Mutating an antibody Fv against a phage tail tube assembly chaperone

The chemical problem at this site is a largely helical surface where hydrophobic side chains lie among glutamines and many acidic residues. A binder has to cover the greasy parts without stranding the polar groups beside them. The target is a phage tail tube assembly chaperone from Pediococcus pentosaceus, possibly just one domain of it. Every structure and outcome here is a computed prediction, untested by experiment.

Target sequence: MAVKINAKILGINKPIEVKESNRNLKLAMKLQIKFAENSEIDSDDAMESITGLLEIEEATTEFISTVLRLNEKQQEELEDLDQEETGDLLQEVLSKLLHLDEAEDEDNGEPVKK

Starting Fv: VH: QVQLQHSGGGLEQPGGSLRISCAASGFFGMVRGISWVRQAPGKGLQWVSTIDTNSGDMHYADSVRGRFTVSRDTSKNMVYLQMNSLRVEDTALYYCVKQFVINLFWGQGTLVTVSS VL: DIQMTQSPATLSVSPGETVTLSCRASQSKIGFGAWYRHKAGQAPMILVSGQGPQFSGAPARFSGSGYGTEFTLTITSLQSEDFAVYYCLQPSPWRTTFGQGTKVEVK

Predicted structure:
Amino acid sequence: MAVKINAKILGINKPIEVKESNRNLKLAMKLQIKFAENSEIDSDDAMESITGLLEIEEATTEFISTVLRLNEKQQEELEDLDQEETGDLLQEVLSKLLHLDEAEDEDNGEPVKK
Amino acid sequence: QVQLQHSGGGLEQPGGSLRISCAASGFFGMVRGISWVRQAPGKGLQWVSTIDTNSGDMHYADSVRGRFTVSRDTSKNMVYLQMNSLRVEDTALYYCVKQFVINLFWGQGTLVTVSS
Amino acid sequence: DIQMTQSPATLSVSPGETVTLSCRASQSKIGFGAWYRHKAGQAPMILVSGQGPQFSGAPARFSGSGYGTEFTLTITSLQSEDFAVYYCLQPSPWRTTFGQGTKVEVK
């Protein structure tokens, strides 16, 4: 099964087709584990906080690059994103790959238009 | 460490109002969701509401829709839950939770008691 | 809505036993979940994913498995701190769906 992922923020106008492979699902899980392991980013120890932030950013960009099969130019575009932009792309990749949006459309909250 | 500091809470009468809040500090800019999850005495964990701290999109459980309002102050990294028209069944320990897929980072919780 | 149904509701066991907890999701399109242990007075702790990978802070005696709508948590050699309530959950970008919980108590 494949999903289509919006990566226009990287200059990719057509949605990227990504296979729902065991490999890609394991990559998504490993990223989740990395986030849990680096909860110490909030610690009072400044060096631990910096180390944890770098590990999360490196794991995130590696995850996105691998799943979307980005070339070197596209990886440079990814590295140039700010944290909010990276978070938007990460959310798009995870939501599509894990089918999060399909299960949850019944809430009556008001989404803010993008 | 993710730190989620609660404030507010306390005792209120049915039909009353109460606001609880959560200060989220030291968090990744990439992780966006803040949820309220509650546990009534003798009951399990129940999701209440979520706000996307970047977009401001809001979501509510059916049991609180129309009575509770989640909101944020991005300049202070604060999230609020305004609880109106309180009922006895809203009595619970309310957790502020930073949400990232299956990873939940929990605050210590604040107690809300609704009784006559 | 996605509903998570856990079984059993309560399990009475002795330390050192091996136990298996079950969780069923109402929809098959969600094949990704997690197990949490909730001890009184503490925040819930993530243990394992429903598809197997163990979180590094979780003791090795916890293992998860699951596909489709069925997820299990196995606890080998149950320890005193394992007498607690266990929740399965389904991920969502904007809500968290918990099972009703399984209480593991000392026999």

H: and L: mark the binder's heavy and light chains, and residues without a prefix belong to the target. Numbering runs sequentially along each chain, with no antibody scheme applied. At the start, CDR-H3 lies against Q32, F35, L90 and L94, CDR-H1 reaches T86 and D88, and the light chain stretches from M29 to the acidic segment around E104. Each mutant is built on the running best, initially this starting design.

Mutant 1. In the presence of F to I at position H:105, S to D at L:49 and R to Y at L:95, predicted binding appears greatly diminished. Originally H:F105 rests against S39, framework residue L:S49 meets M29, and L:R95 forms salt bridges with E104 and D107. The mutant cannot be placed reliably, so its contacts are unknown. Removing a positive charge and adding a negative one plausibly suits this acidic target badly, though no single mutation can be blamed.

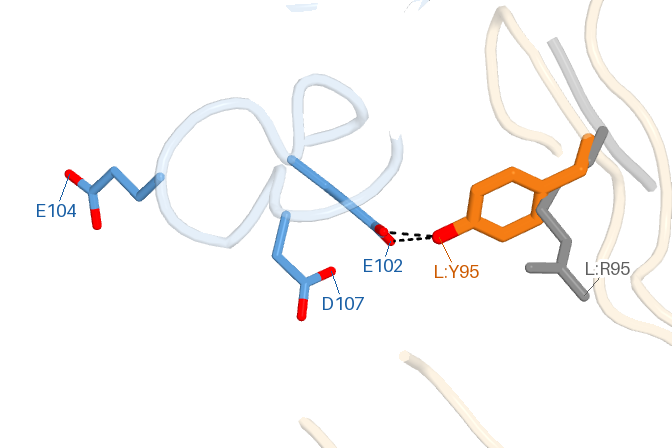
R to Y at L:95 near E102, E104 and D107, with the old side chain gray, the new one orange and target residues blue. These views use one predicted model apiece and draw its polar contacts as dashes; a bond that most other predictions lack is treated as absent in the text.

Mutant 2. Checked in silico, V to W at position H:101 looks like a wash. In CDR-H3, the valine touches Q32, while tryptophan also reaches Q91, L94, S95 and L100. However, H:N103 loses a hydrogen bond to Q32 and L:S92 leaves E104. The larger ring finds room, but disturbance elsewhere may cancel the benefit, and valine stays.

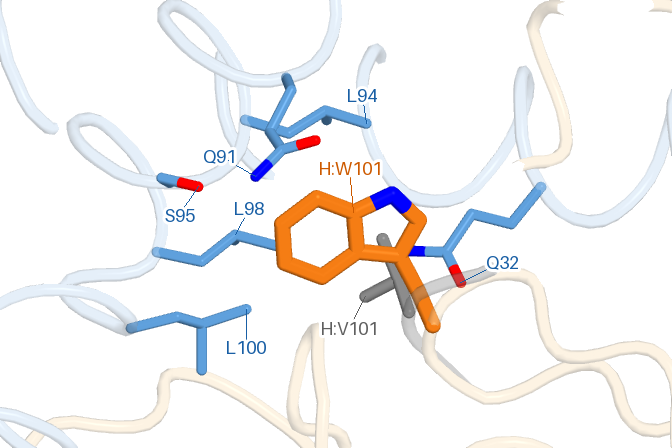
V to W at H:101, with Q32, Q91, L94, S95, L98 and L100.

Mutant 3. Applied to the running best, M to Y at position H:30, S to I at H:55 and F to I at H:100 are predicted to disfavor binding. H:M30 lies against T60, T86 and G87, H:S55 only grazes V112, and H:F100 sits among Q32, F35, L90 and L94. No dependable complex emerges. A rigid ring and a beta-branched side chain may fit the two well-engaged positions poorly, but their effects cannot be separated.

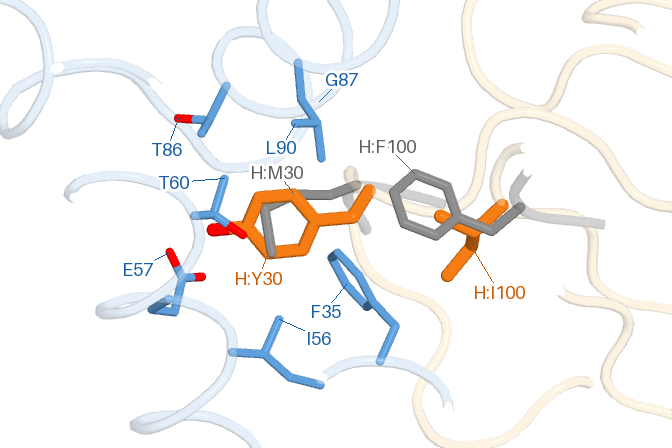
M to Y at H:30 and F to I at H:100, with F35, T60, T86, G87 and L90.

Mutant 4. With V to L at position H:101, F to Y at H:105 and F to M at L:55, modelled binding probably deteriorates. The original residues touch Q32, S39 and the M29/I33 pair, respectively, and the mutant's docking is uncertain. Since H:101 accepts tryptophan, bulk there is an unlikely cause, which casts some suspicion on the two phenylalanine replacements.

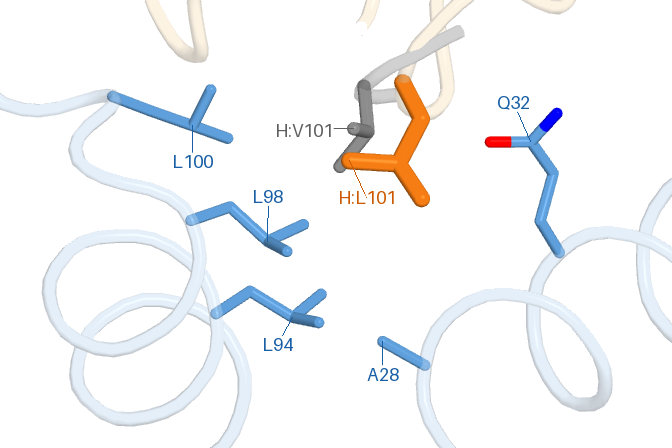
V to L at H:101, with A28, Q32, L94, L98 and L100.

Mutant 5. With K to H at position L:29, F to V at L:32 and P to I at L:91 introduced, predicted affinity falls. L:F32 in CDR-L1 spans M29, Q32 and L98, whereas L:K29 merely brushes H99 and E102, and L:P91 skims L100. The new arrangement is unresolved. Valine may be too short to cover the same surface, and losing the proline could also reshape CDR-L3.

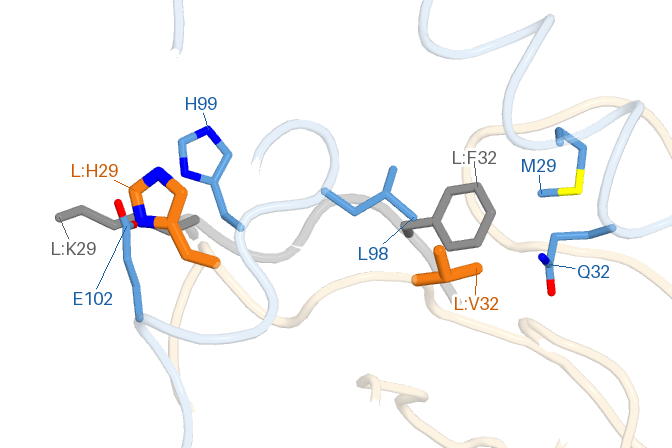
F to V at L:32 and K to H at L:29, laid onto the earlier design's pose, with M29, Q32, L98, H99 and E102.

Mutant 6. In the presence of F to H at position H:27, F to R at H:28 and N to Y at H:54, computed binding appears diminished. Beforehand, H:F27 has no consistent partner, H:F28 leans on I41 and I56, and H:N54 meets E84. The mutant has no trustworthy placement. Putting a charge against two isoleucines is one possible cost, even on an acidic target.

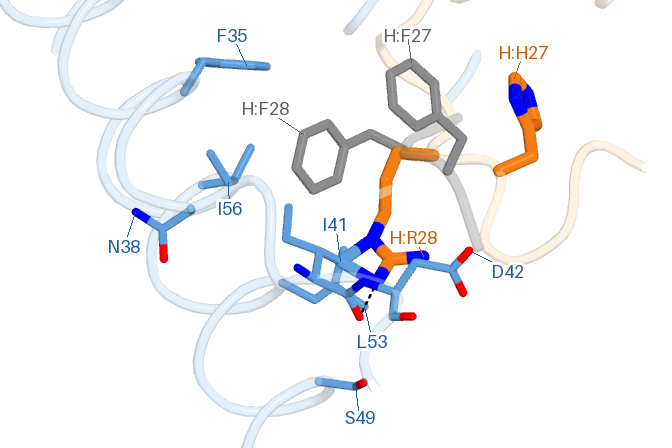
F to R at H:28 and F to H at H:27, with F35, I41, D42, L53 and I56.

Mutant 7. Checked in silico, F to M at position H:100, S to D at L:92 and T to S at L:97 together look like a major downgrade. H:F100 occupies the F35/L90/L94 patch, L:S92 sits against E104, and L:T97 makes no regular contact. The mutant's binding mode is undetermined. Methionine keeps H:100 hydrophobic, while an aspartate beside E104 invites repulsion, a plausible but unisolated cause.

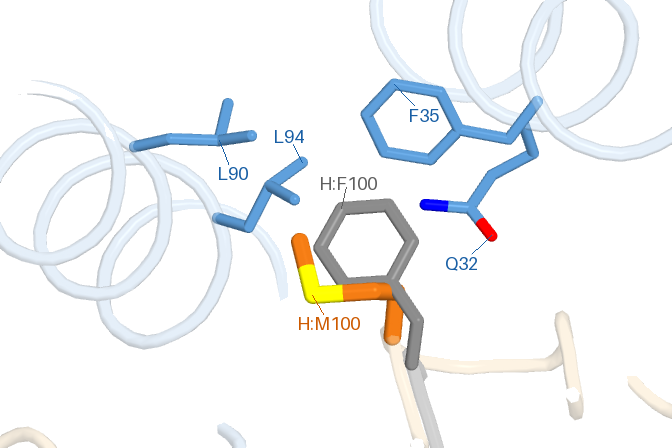
F to M at H:100, with Q32, F35, L90 and L94.

Mutant 8. Applied to the running best, F to L at position H:100, I to V at H:102, P to S at L:93 and W to L at L:94 strongly disfavor predicted binding. Besides H:F100 in its patch, these replace H:I102, which contacts Q32 through packing and a backbone hydrogen bond, L:P93 against L100, and L:W94 against E104 and D107. No credible complex results. Both CDR3 loops lose bulk at once, and the damage cannot be assigned to one position.

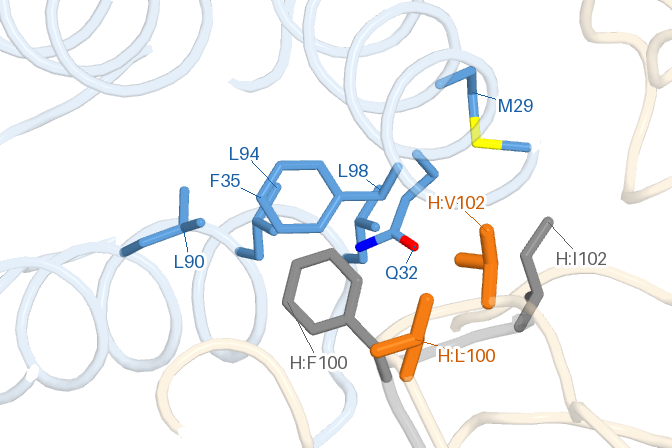
F to L at H:100 and I to V at H:102, with Q32, F35, L90 and L94.

Mutant 9. For I to R at position L:30, modelled binding probably improves. The CDR-L1 isoleucine touches A103, whereas arginine forms a salt bridge with E20, hydrogen-bonds to H99 and lies along L98. Its long stem and charged tip seem well matched to a hydrophobic edge bordered by an acid. Elsewhere, H:N54 trades contact with E84 for a hydrogen bond to D88, H:F27 reaches F35, and H:G29 loses its bond to Q83. This mutant becomes the running best.

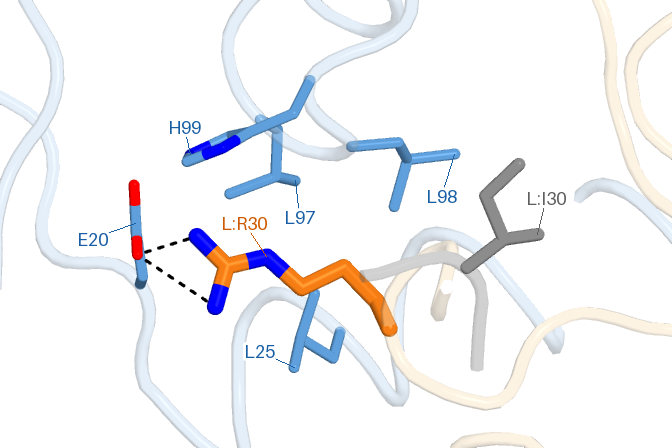
I to R at L:30, with the old binder laid onto the new pose, near E20, L25, L98 and H99.

Mutant 10. With F to H at position L:55 introduced, predicted affinity falls sharply. In the running best, this CDR-L2 phenylalanine covers I33 and A36, and with histidine the Fv has no clear placement. Because the mutation stands alone, the loss belongs to this position. A smaller, polar ring is probably a poor cover for two nonpolar side chains.

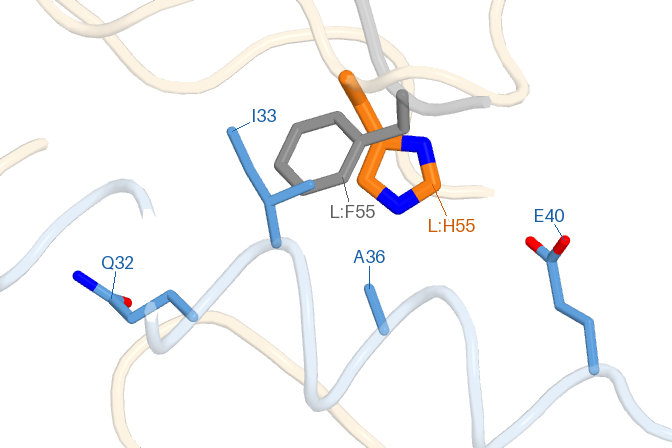
F to H at L:55, with Q32, I33, A36 and E40.

Mutant 11. In the presence of F to N at position H:28, F to Y at H:100 and F to S at L:32, computed binding appears greatly diminished. H:F28 is by now marginal, but H:F100 sits among L31, Q32, F35, L90 and L94, and L:F32 covers A28, M29 and L98. The mutant's contacts cannot be established. Each mutation adds polarity, and hydroxyl groups at the two mostly hydrophobic sites could be costly to bury.

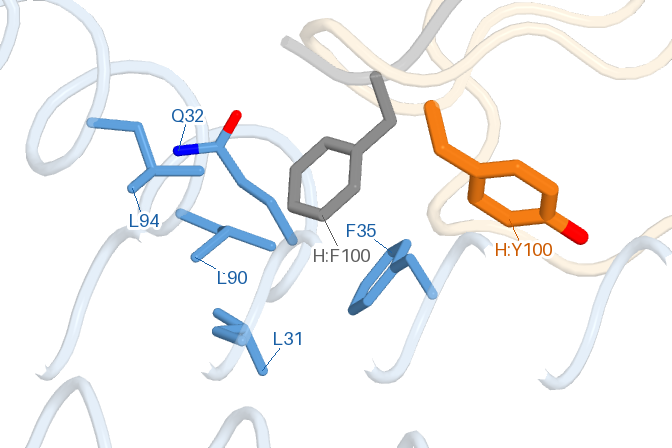
F to Y at H:100, with L31, Q32, F35, L90 and L94.

Mutant 12. Checked in silico, F to I at position H:100, N to D at H:103 and F to S at L:55 look like a severe downgrade. H:F100 holds the hydrophobic patch, H:N103 hydrogen-bonds to the side chain and backbone of Q32, and L:F55 covers I33 and A36. The resulting geometry is unreliable. Aspartate lacks asparagine's side-chain hydrogen-bond donor, and serine at L:55 repeats the loss of hydrophobicity seen with histidine, so either could contribute.

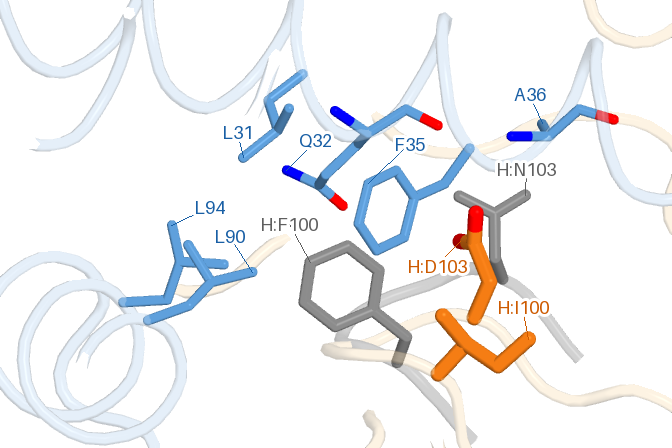
F to I at H:100 and N to D at H:103, with Q32, F35, A36, L90 and L94.

Mutant 13. Applied to the running best, G to D at position H:26, V to R at H:101, F to P at H:105 and P to R at L:53 are expected to disfavor binding heavily. H:V101 touches Q32 and L98, H:F105 meets S39, and H:G26 and L:P53 just skim L53 and I33, respectively. The model settles on no convincing complex. Three charges arrive beside hydrophobic residues and proline may distort CDR-H3, leaving several possible causes.

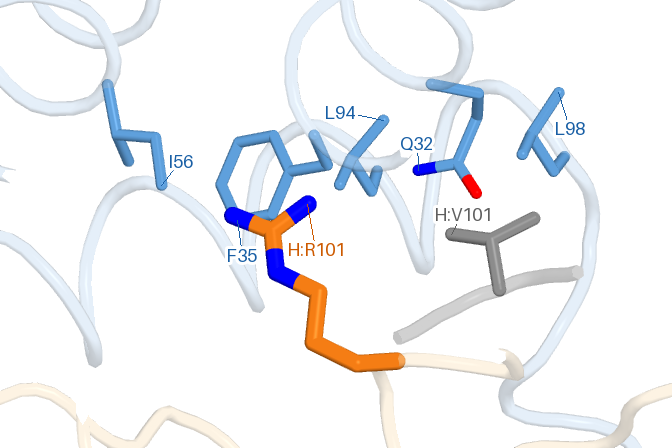
V to R at H:101, laid onto the earlier design's pose, with Q32, F35, L94 and L98.

Mutant 14. With G to L at position H:29, M to L at H:30, D to Y at H:52 and F to L at H:100, modelled binding probably improves. The Fv repositions. H:L100 keeps F35 and L94 and adds Q91, giving up the ring's contacts with L31, Q32 and L90. H:Y52 reaches E102, where aspartate had no partner, and H:R32 gains a salt bridge to E92. Neither CDR-H1 leucine engages consistently, although H:M30 had touched F35, G87 and L90. Removing a negative charge may help, but the credit belongs to the set. Leucine at H:100, also present in mutant 8, is evidently workable here, and all four mutations carry forward.

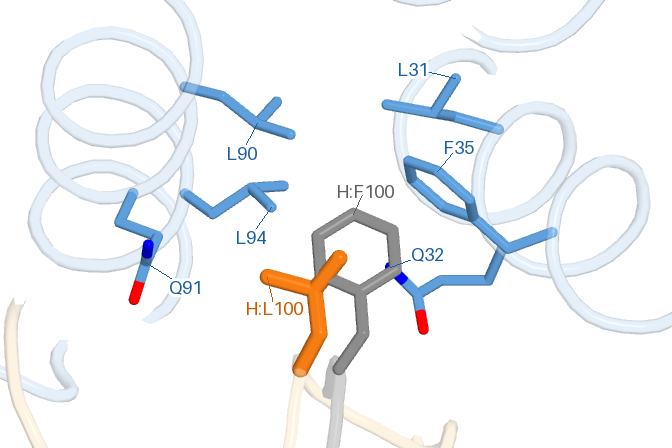
F to L at H:100, with L31, Q32, F35, L90, Q91 and L94.

Mutant 15. With G to Y at position H:33, G to L at L:31 and P to S at L:93 introduced, predicted affinity rises. Neither glycine had a lasting contact, but H:Y33 now lies against Q91 and L:L31 against L98. L:S93 keeps the proline's contact with L100, drops D105 and hydrogen-bonds to S95 and D101. The Fv moves again, bringing H:L30 onto Q83 and T86 and taking H:R32 away from Q91 and E92. Filling empty space and adding a hydroxyl among polar partners may both help, though the serine also appeared in mutant 8 and is never tested alone. All three join the running best.

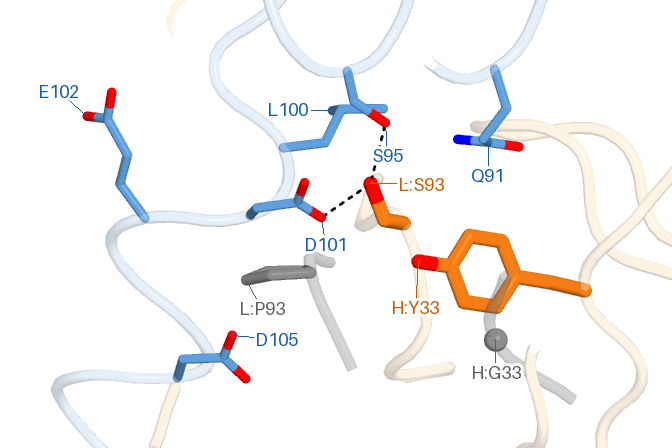
P to S at L:93 and G to Y at H:33, with Q91, S95, L100, D101 and D105.

Mutant 16. In the presence of I to M at position H:34, computed binding appears unaffected. Neither side chain at this CDR-H1 position engages the target, so a neutral result is unsurprising for a swap between hydrophobic residues. Isoleucine stays.

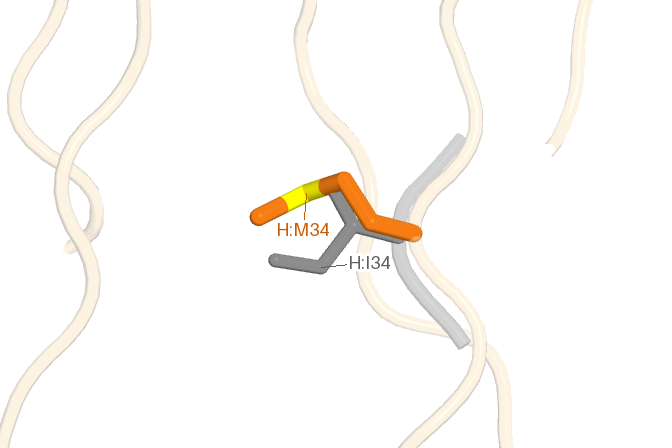
I to M at H:34, with no target residue near enough to draw.

Mutant 17. Checked in silico, Q to L at position L:51 looks like a downgrade. The CDR-L2 glutamine has no regular partner, while leucine reaches M29 and L:F55 gains contact with Q32. These added contacts do not explain the loss. Glutamine is retained.

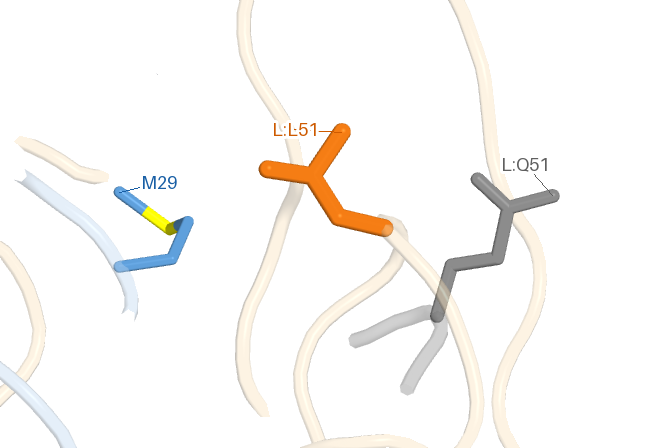
Q to L at L:51, with M29.

Mutant 18. Applied to the running best, G to V at position H:26, I to P at H:102, P to E at L:53 and S to Q at L:92 strongly disfavor predicted binding. H:I102 has a backbone hydrogen bond to Q32, L:P53 now rests on M29 and I33, and H:G26 and L:S92 are peripheral. The mutant cannot be positioned with any certainty. Proline has no backbone NH to donate, and glutamate would face a greasy surface, but neither effect is isolated.

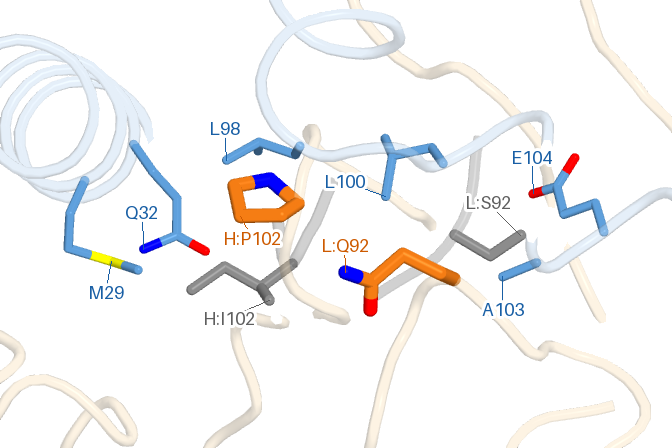
I to P at H:102 and S to Q at L:92, with M29, Q32, L98, L100 and E104.

The best design overall is mutant 15, which also carries the mutations of mutants 9 and 14. It is predicted to bind far better than the start, with a confidently modelled interface.

Final Fv: VH: QVQLQHSGGGLEQPGGSLRISCAASGFFLLVRYISWVRQAPGKGLQWVSTIYTNSGDMHYADSVRGRFTVSRDTSKNMVYLQMNSLRVEDTALYYCVKQLVINLFWGQGTLVTVSS VL: DIQMTQSPATLSVSPGETVTLSCRASQSKRLFGAWYRHKAGQAPMILVSGQGPQFSGAPARFSGSGYGTEFTLTITSLQSEDFAVYYCLQPSSWRTTFGQGTKVEVK

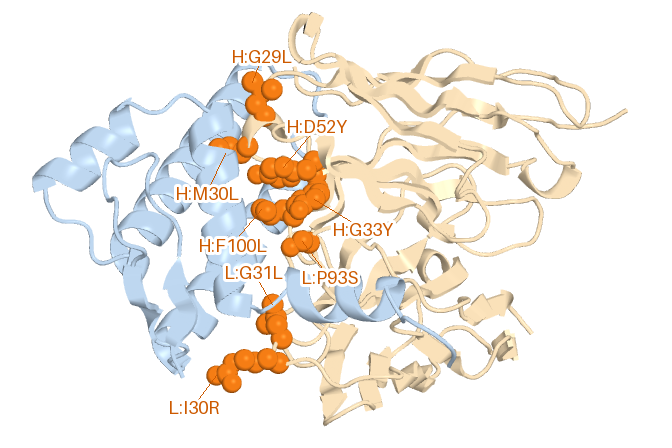
The whole final complex, with the target pale blue, the binder pale orange and side chains that differ from the start as orange spheres.

The predictions favor a hydrophobic center with well-matched polar groups around it. H:100 carries a nonpolar side chain against F35, L90 and L94, with leucine in the best design. H:101, facing L94, L98 and L100, accepts valine or tryptophan. Beside them, the H:102 backbone and H:N103 hydrogen-bond to Q32, and H:F105 covers F35 and S39. On the light chain, phenylalanine at L:55 over I33 and A36 is the clearest preference, flanked by L:P53 on M29 and I33, while L:L31 covers L98.

Around that center, the models favor cations and hydrogen-bond donors facing acids. H:R32 pairs with E84 and D88, H:Y52 and H:N54 bond to D88, and L:S93 bonds to S95 and D101. H:Y33 rests against Q91, and L:W94 and L:R95 against E104. Arginine at L:30 is the only gain traced to one mutation, although its E20 salt bridge is not among the final design's contacts.

The predictions argue against a polar residue at L:55. More tentatively, since the evidence comes from combined mutations, they argue against charges on the hydrophobic patches, new carboxylates near the target's acids and proline in CDR-H3. Extra contact alone is no guide, as tryptophan at H:101 and leucine at L:51 both touch more of the target without improving predicted binding.